# Minibinder substitutions against a glycine cleavage regulatory protein

The target was the regulatory protein for the glycine cleavage pathway from Gammaproteobacteria.

Target sequence: MSNPHTLPPMNALRAFEAAGRHLNFRRAADELFVTQGAVAQQVRLLEEHLNVALFIRHAKGVTLTHRGKTYHTEIKHAFETIKNATTALYNAPKTVTISTSPTLQASFYCHAYLI

Starting binder: SLEELMKKYGITEETINYLRNELGFSEEEVKDFIGDFIFERQNGPSFDTAFRKAVKEAREERREREREAQ

Here is the predicted structure of the unmutated complex.
């Protein structure tokens, strides 16, 4: 059982939340600007940390287990709370970097998506 | 910014040159490395642990894309 004073690793939770929305590790990886293998590893890390299966893996994607769906709802809400609190500090600007060729990849690492 | 994250977690010009020149990484593999390395370091693992994992994952990502293209 995990230590109740310690959160799971943050990027494991980020990988899980994105994968639960996409139901596809490759698409979650694209959103997070990492490889599919990194998402899969972080999801496995989270499941091992919690000692609970969160996804069922299929040939063409994933689905959430019953416990995975419940946990995803809570984690999604927690992240929305953090985003809302952060937005309130800045009067809610959403920043979308206008792409030019040298900075295209960098525009996906804006503060709201990388921290 | 990405440049700030690279500095924070120890990715230098020497790191990038090593990937390109000694490991033969393509530009796409370098990008994959950077993303995975920073992602791993943000969880706490050391430079060396994150470096090894990010190299492995970037190489595997290229192989997987090649298999999917067949």

All structures and outcomes here were computed, and none was measured.

## Around target Thr35, Asn11 and Arg26

The first variant, Asp36Gly + Glu40Asp + Glu61Ser, sharply decreased predicted affinity relative to the starting binder, the initial working design. Binder Asp36 had hydrogen-bonded to target Thr35 and its backbone, while binder Glu61 had formed a salt bridge with target Arg26. Both carboxylates were removed, and no reliable binding geometry emerged.

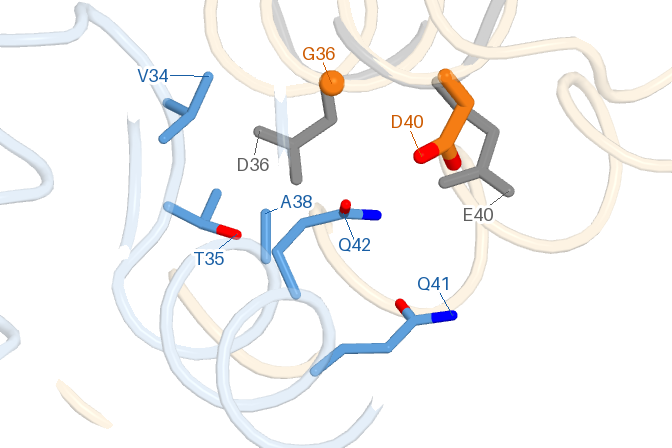
Asp36Gly and Glu40Asp, overlaid on the earlier pose near target Thr35, Gln41 and Gln42, with old side chains gray, new ones orange and target residues blue. Here and below, any dashes link polar atoms that lie close in one sampled model; the discussion ignores those that don't recur across predictions.

Leu5Val + Lys53Gln + Glu61Thr was predicted to be very harmful. The binder's placement became uncertain. Its Leu5 and Lys53 had made little or no contact, so losing the salt bridge from Glu61 was a plausible cause, though not an isolated one.

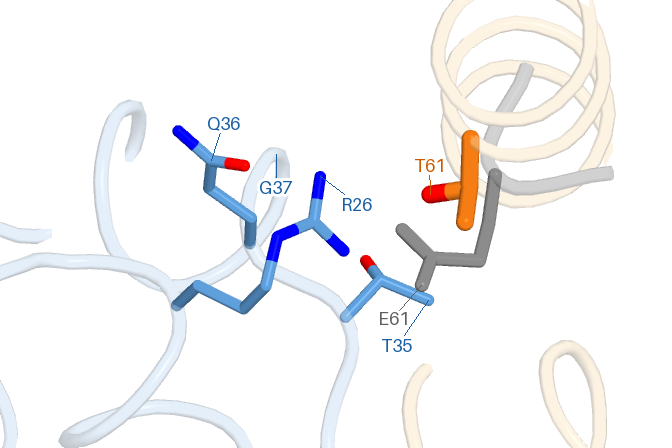
Glu61Thr near target Arg26 and Thr35.

Asn43Asp alone was computed to be strongly unfavorable. Binder Asn43, in helix 3, had hydrogen-bonded to the target's Asn11 backbone and Gln42. Aspartate keeps the shape but trades a hydrogen-bond donor for a charge, which this version of the interface apparently could not accommodate. The model found no dependable pose.

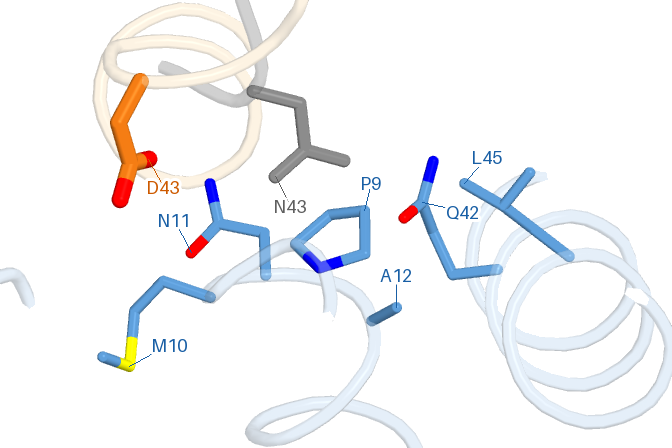
Asn43Asp, overlaid on the earlier pose near target Met10, Asn11, Ala12 and Gln42.

With Leu5Phe + Lys31Tyr + Glu64Arg, predicted affinity fell steeply. Of these binder positions, only Glu64 had held a steady contact, a salt bridge to target Arg26. Arginine there may have repelled that partner, but the complex was too uncertain to tell.

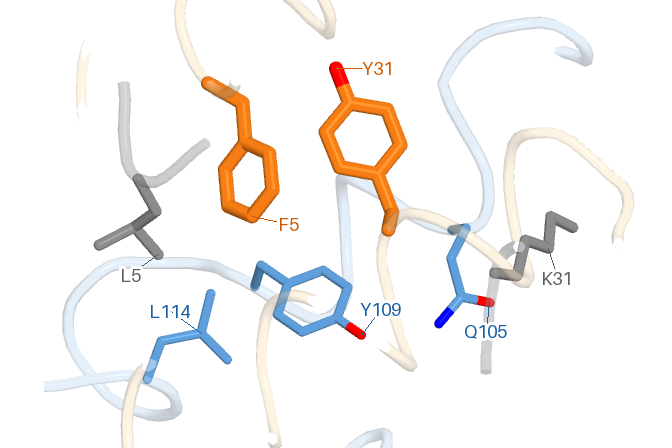
Lys31Tyr and Leu5Phe, overlaid on the earlier pose with target Gln105, Tyr109 and Leu114.

Asp36His + Glu64Ile + Glu68Trp was predicted to impair binding severely. It removed the aspartate that bonded to target Thr35, along with glutamates in binder helix 4 that paired with target Arg26. No trustworthy pose remained, and the working design was still the starting binder.

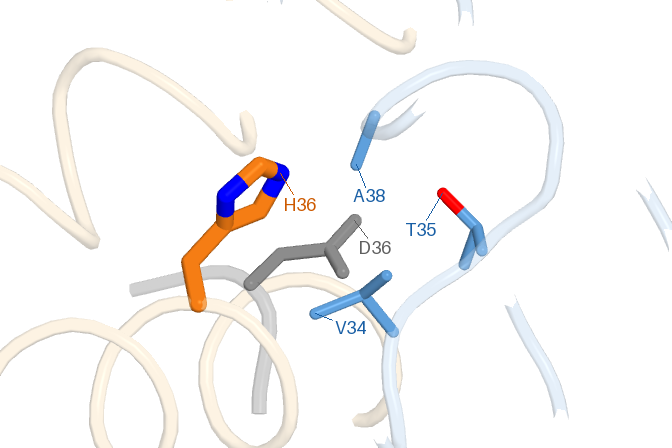
Asp36His near target Val34, Thr35 and Ala38.

## The target helix from Gly37 to Gln42 and its neighbors

Glu57Phe greatly increased predicted affinity and became the working design. In binder helix 4, the glutamate had rested only against target Gly37, whereas the phenylalanine also covered Ala38 and Gln41. Glycine and alanine leave a helix surface exposed, which probably suited a flat, nonpolar ring. Target Gln41 also gained a hydrogen bond from binder Glu40 and packing from binder Lys53.

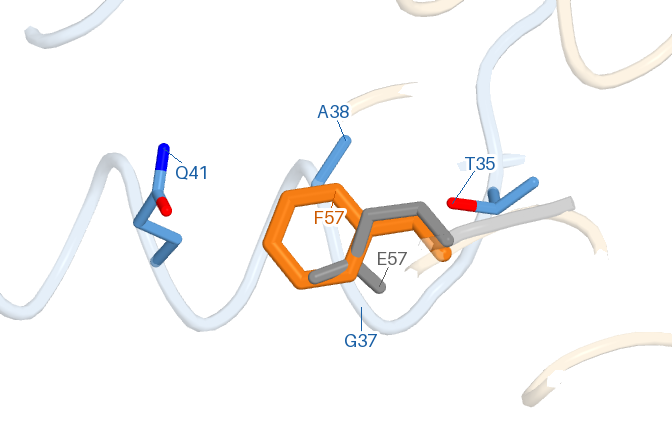
Glu57Phe near target Gly37, Ala38 and Gln41.

Glu40Met was predicted to be very harmful. Binder Glu40 had hydrogen-bonded to target Gln41 and Gln42, but methionine only grazed them. Binder Asp36 picked up contact with target Ala38, which apparently did not compensate for the lost bonds in this setting.

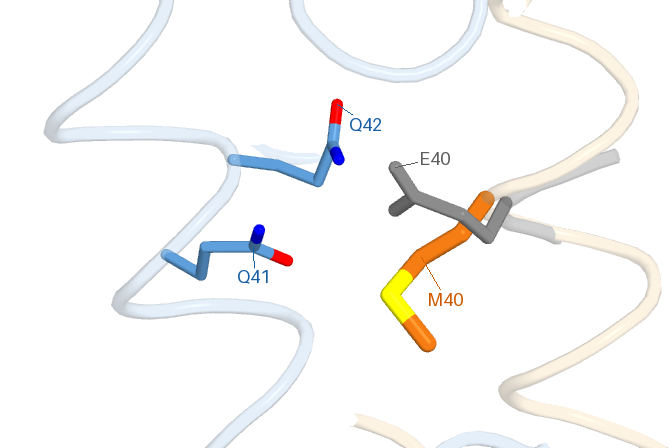
Glu40Met beside target Gln41 and Gln42.

Phe39Val caused a large decrease in predicted affinity. The ring of binder Phe39, in helix 3, had packed against target Asn11, Val34 and Gln42, while its backbone hydrogen-bonded to Asn11. Valine was probably too short to span that space, and it is less suited to a helix. The binder lost its defined placement.

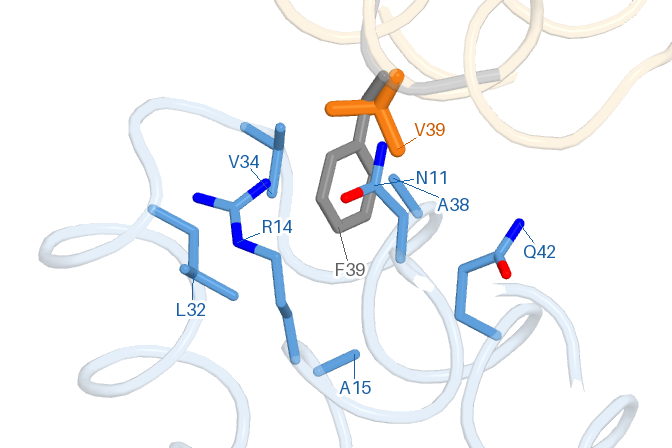
Phe39Val, overlaid on the earlier pose near target Asn11, Val34 and Gln42.

Gly35Ser + Asp36Glu + Phe57Leu was computed to be highly unfavorable. It added a side chain where the binder skimmed target Phe33 and Val34, lengthened the acid facing target Thr35, and removed the ring over target Gly37. Without a credible pose, these effects could not be separated.

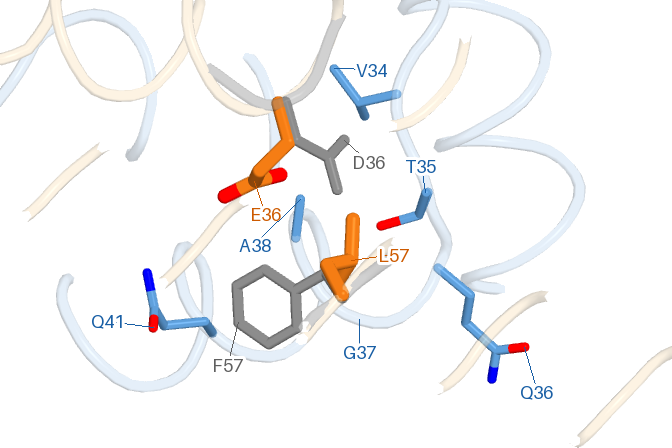
Asp36Glu and Phe57Leu, overlaid on the earlier pose near target Thr35, Gly37 and Ala38.

Asp36Asn + Phe39Trp + Phe57Glu was predicted to impair binding greatly. It neutralized the partner of target Thr35, enlarged the ring beside target Val34, and undid the earlier gain at binder position 57. Any of these could have contributed to the poorly defined complex.

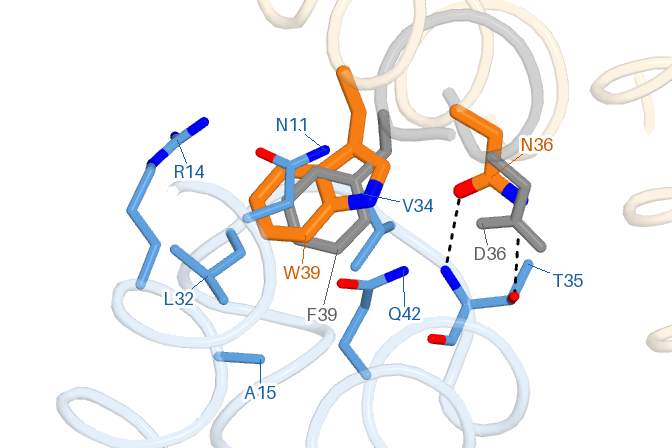
Phe39Trp and Asp36Asn near target Asn11, Val34 and Thr35.

Pro45Glu was predicted to be harmless, leaving the outcome about level. Neither residue at this binder loop position touched the target consistently. The substitution was not kept.

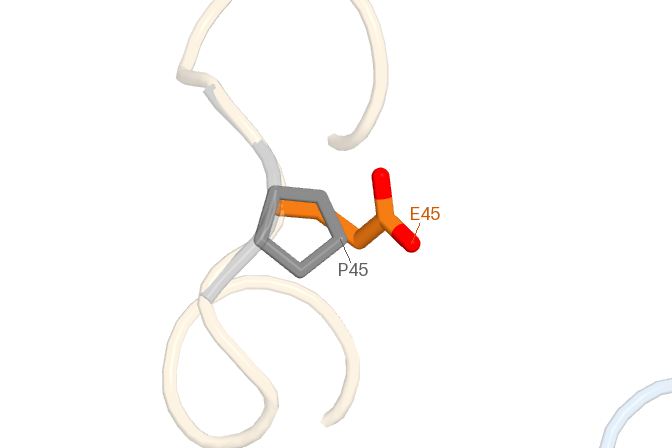
Pro45Glu, with no target residue close enough to be drawn.

## Target Pro9 to Ala12 and the adjoining surface

Glu40Met + Asn43Asp + Pro45Glu increased predicted affinity, and all were carried into the working design. Binder Asp43 hydrogen-bonded to the backbone of target Met10, Asn11 and Ala12, where asparagine had bonded only to that of Asn11, and it retained the bond to target Gln42. These backbone groups lie at the start of a helix, where free amide hydrogens suit a carboxylate. Binder Met40 and Glu45 only brushed the target.

Separately, none of these substitutions had been predicted to help, although Asn43Asp had been tried before Phe57 was present. Capping the target helix was a plausible source of the gain, but it evidently depended on the surrounding residues.

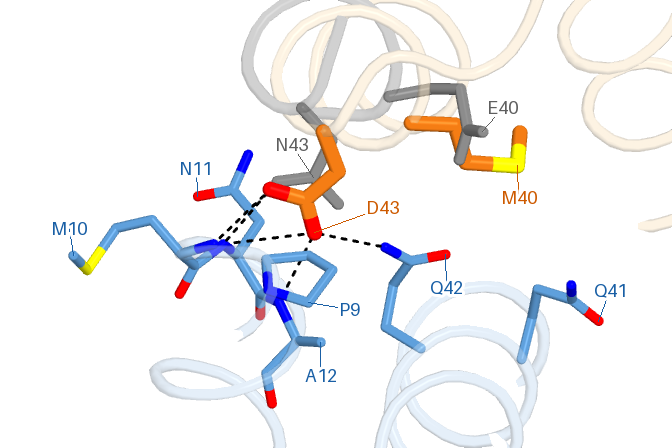
Asn43Asp and Glu40Met near target Met10, Asn11, Ala12, Gln41 and Gln42.

Glu61Arg sharply lowered predicted affinity. Binder Glu61 had paired with target Arg26 and leaned against target Thr35. Reversing its charge presumably replaced attraction with repulsion, and the pose became unreliable, as it had in the variants carrying serine or threonine there.

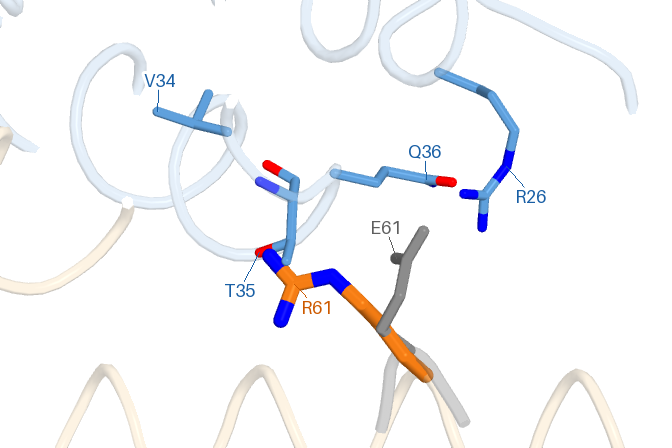
Glu61Arg, overlaid on the earlier pose near target Arg26 and Thr35.

Glu3Arg + Glu45Tyr + Lys53Leu was computed to be favorable and became the working design. From the binder loop, Tyr45 hydrogen-bonded to target Gln41 and Gln42 and packed against Gln42 and Leu45, residues the glutamate had scarcely reached. A ring bearing a hydroxyl suits such a mixed polar and nonpolar patch. Binder Leu53 packed against target Gln41 as lysine had, and binder Arg3 made no steady contact. Tyrosine was the likeliest contributor, but it was not tested alone.

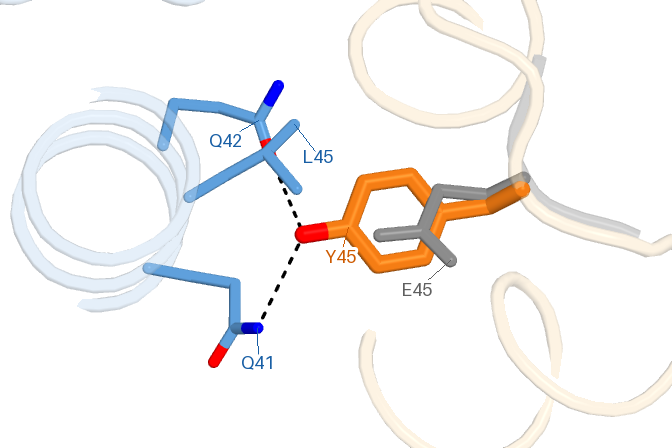
Glu45Tyr near target Gln41, Gln42 and Leu45.

## The span from target Asn11 to Leu45

Thr12Asp + Ser26Thr + Phe57Leu decreased predicted affinity. Binder loop positions 12 and 26 had no steady contacts before or after. Leucine at 57 still covered target Gly37 and Ala38 but missed Gln41. Binder Tyr45 also lost its bond to target Gln41 and its packing against Gln42, and binder Asp43 lost its bond to Gln42. The smaller side chain may have loosened this whole patch.

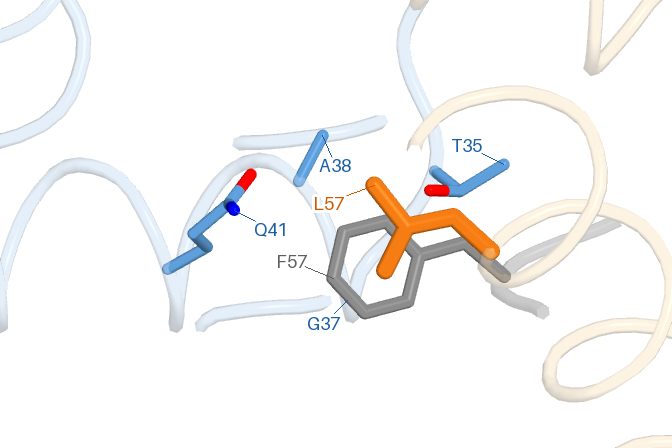
Phe57Leu near target Gly37, Ala38 and Gln41.

Asp43Gly + Tyr45Met + Phe57Leu was predicted to be very harmful. Binder Gly43 lost the bonds to the target backbone, Met45 made no lasting contact, and Leu57 again fell short of target Gln41. The bond from binder Gln42 to target Asn11 also disappeared. New packing between binder Phe39 and target Arg14 evidently could not offset these losses.

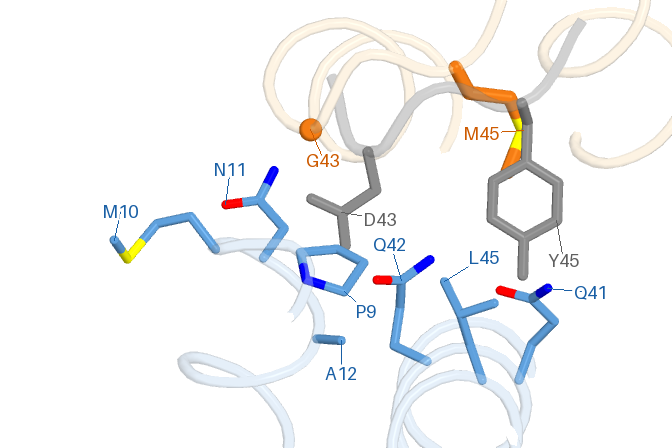
Asp43Gly and Tyr45Met near target Asn11, Gln42 and Leu45.

For Asp36Glu + Leu53Glu + Phe57Tyr, the decrease in predicted affinity was large. The variant lengthened the partner of target Thr35, put a charge beside target Gln41, and added a hydroxyl to the ring over target Gly37. No convincing pose was available to show which mattered.

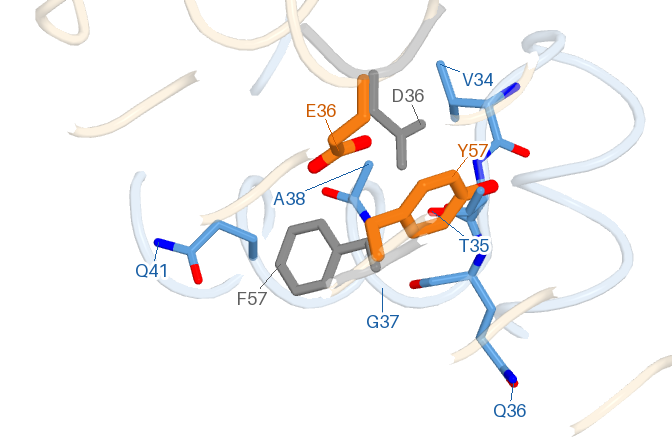
Phe57Tyr and Asp36Glu, overlaid on the earlier pose near target Thr35, Gly37 and Gln41.

Phe39Tyr was computed to be unfavorable. The binder's tyrosine retained the phenylalanine's contacts and added hydrogen bonds to the backbone of target Asn11 and Ala15, so the contacts alone did not explain the decline. The cost of removing water from the hydroxyl may have outweighed those bonds.

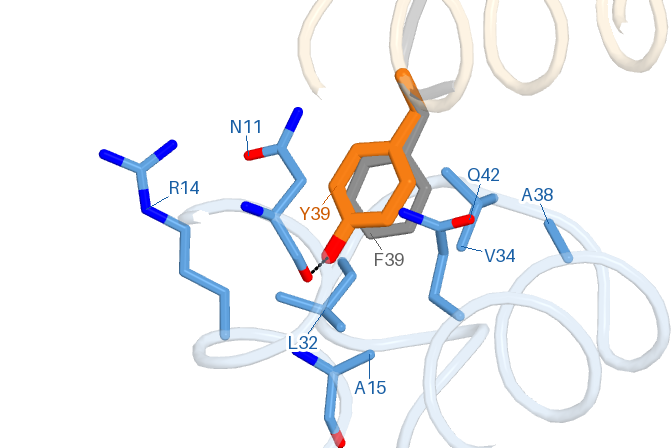
Phe39Tyr near target Asn11, Ala15 and Val34.

Phe39Pro + Asp43Ser + Phe57Leu was predicted to impair binding severely. It removed the rings facing target Val34 and Gly37 and the carboxylate facing target Met10 to Ala12. Proline could also have distorted binder helix 3. The model could not place this variant with confidence.

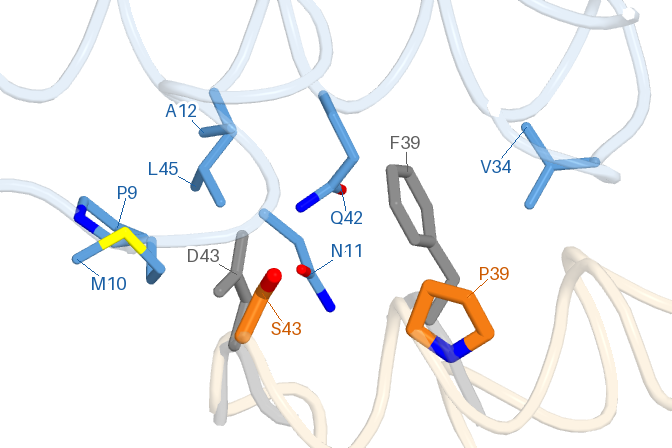
Asp43Ser and Phe39Pro, overlaid on the earlier pose near target Asn11, Ala12 and Val34.

## The whole interface

The best design differed from the start by Glu3Arg + Glu40Met + Asn43Asp + Pro45Tyr + Lys53Leu + Glu57Phe. Its predicted binding was far better, and its interface was modelled with confidence.

Final binder: SLRELMKKYGITEETINYLRNELGFSEEEVKDFIGDFIFMRQDGYSFDTAFRLAVKFAREERREREREAQ

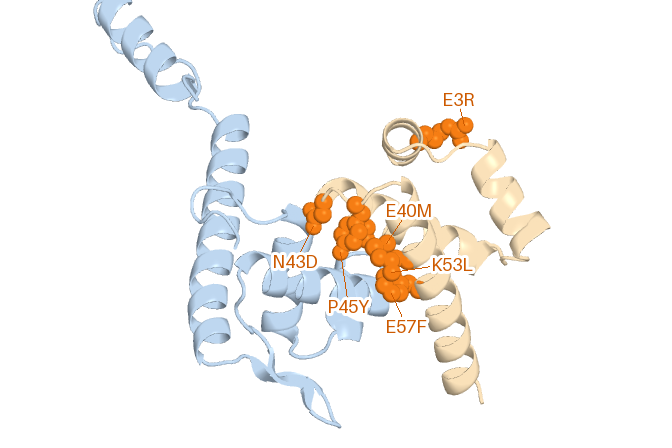
The final complex, with the target pale blue, the binder pale orange and side chains differing from the start shown as orange spheres.

The predictions favored phenylalanine at binder position 57, across target Gly37, Ala38 and Gln41, and at 39, against target Asn11, Val34 and Gln42. At binder position 45 they favored the design with tyrosine reaching target Gln41, Gln42 and Leu45, with Leu53 also packing on Gln41.

On the polar side, they favored binder Asp36 at target Thr35 and binder Glu61 opposite target Arg26. Every variant replacing either fared much worse, although Asp36 was never changed alone. Binder Asp32 and Gln42, which contacted target Thr35 and Asn11 respectively, went untested. Binder Asp43 suited the backbone of target Met10 to Ala12, but was favored only alongside other substitutions, including Phe57.

The predictions argued against a positive charge facing target Arg26, against shrinking or hydroxylating binder Phe39, and, less directly, against trading binder Phe57 for leucine. They also cautioned against judging a substitution by its added hydrogen bonds or by its effect in a single background.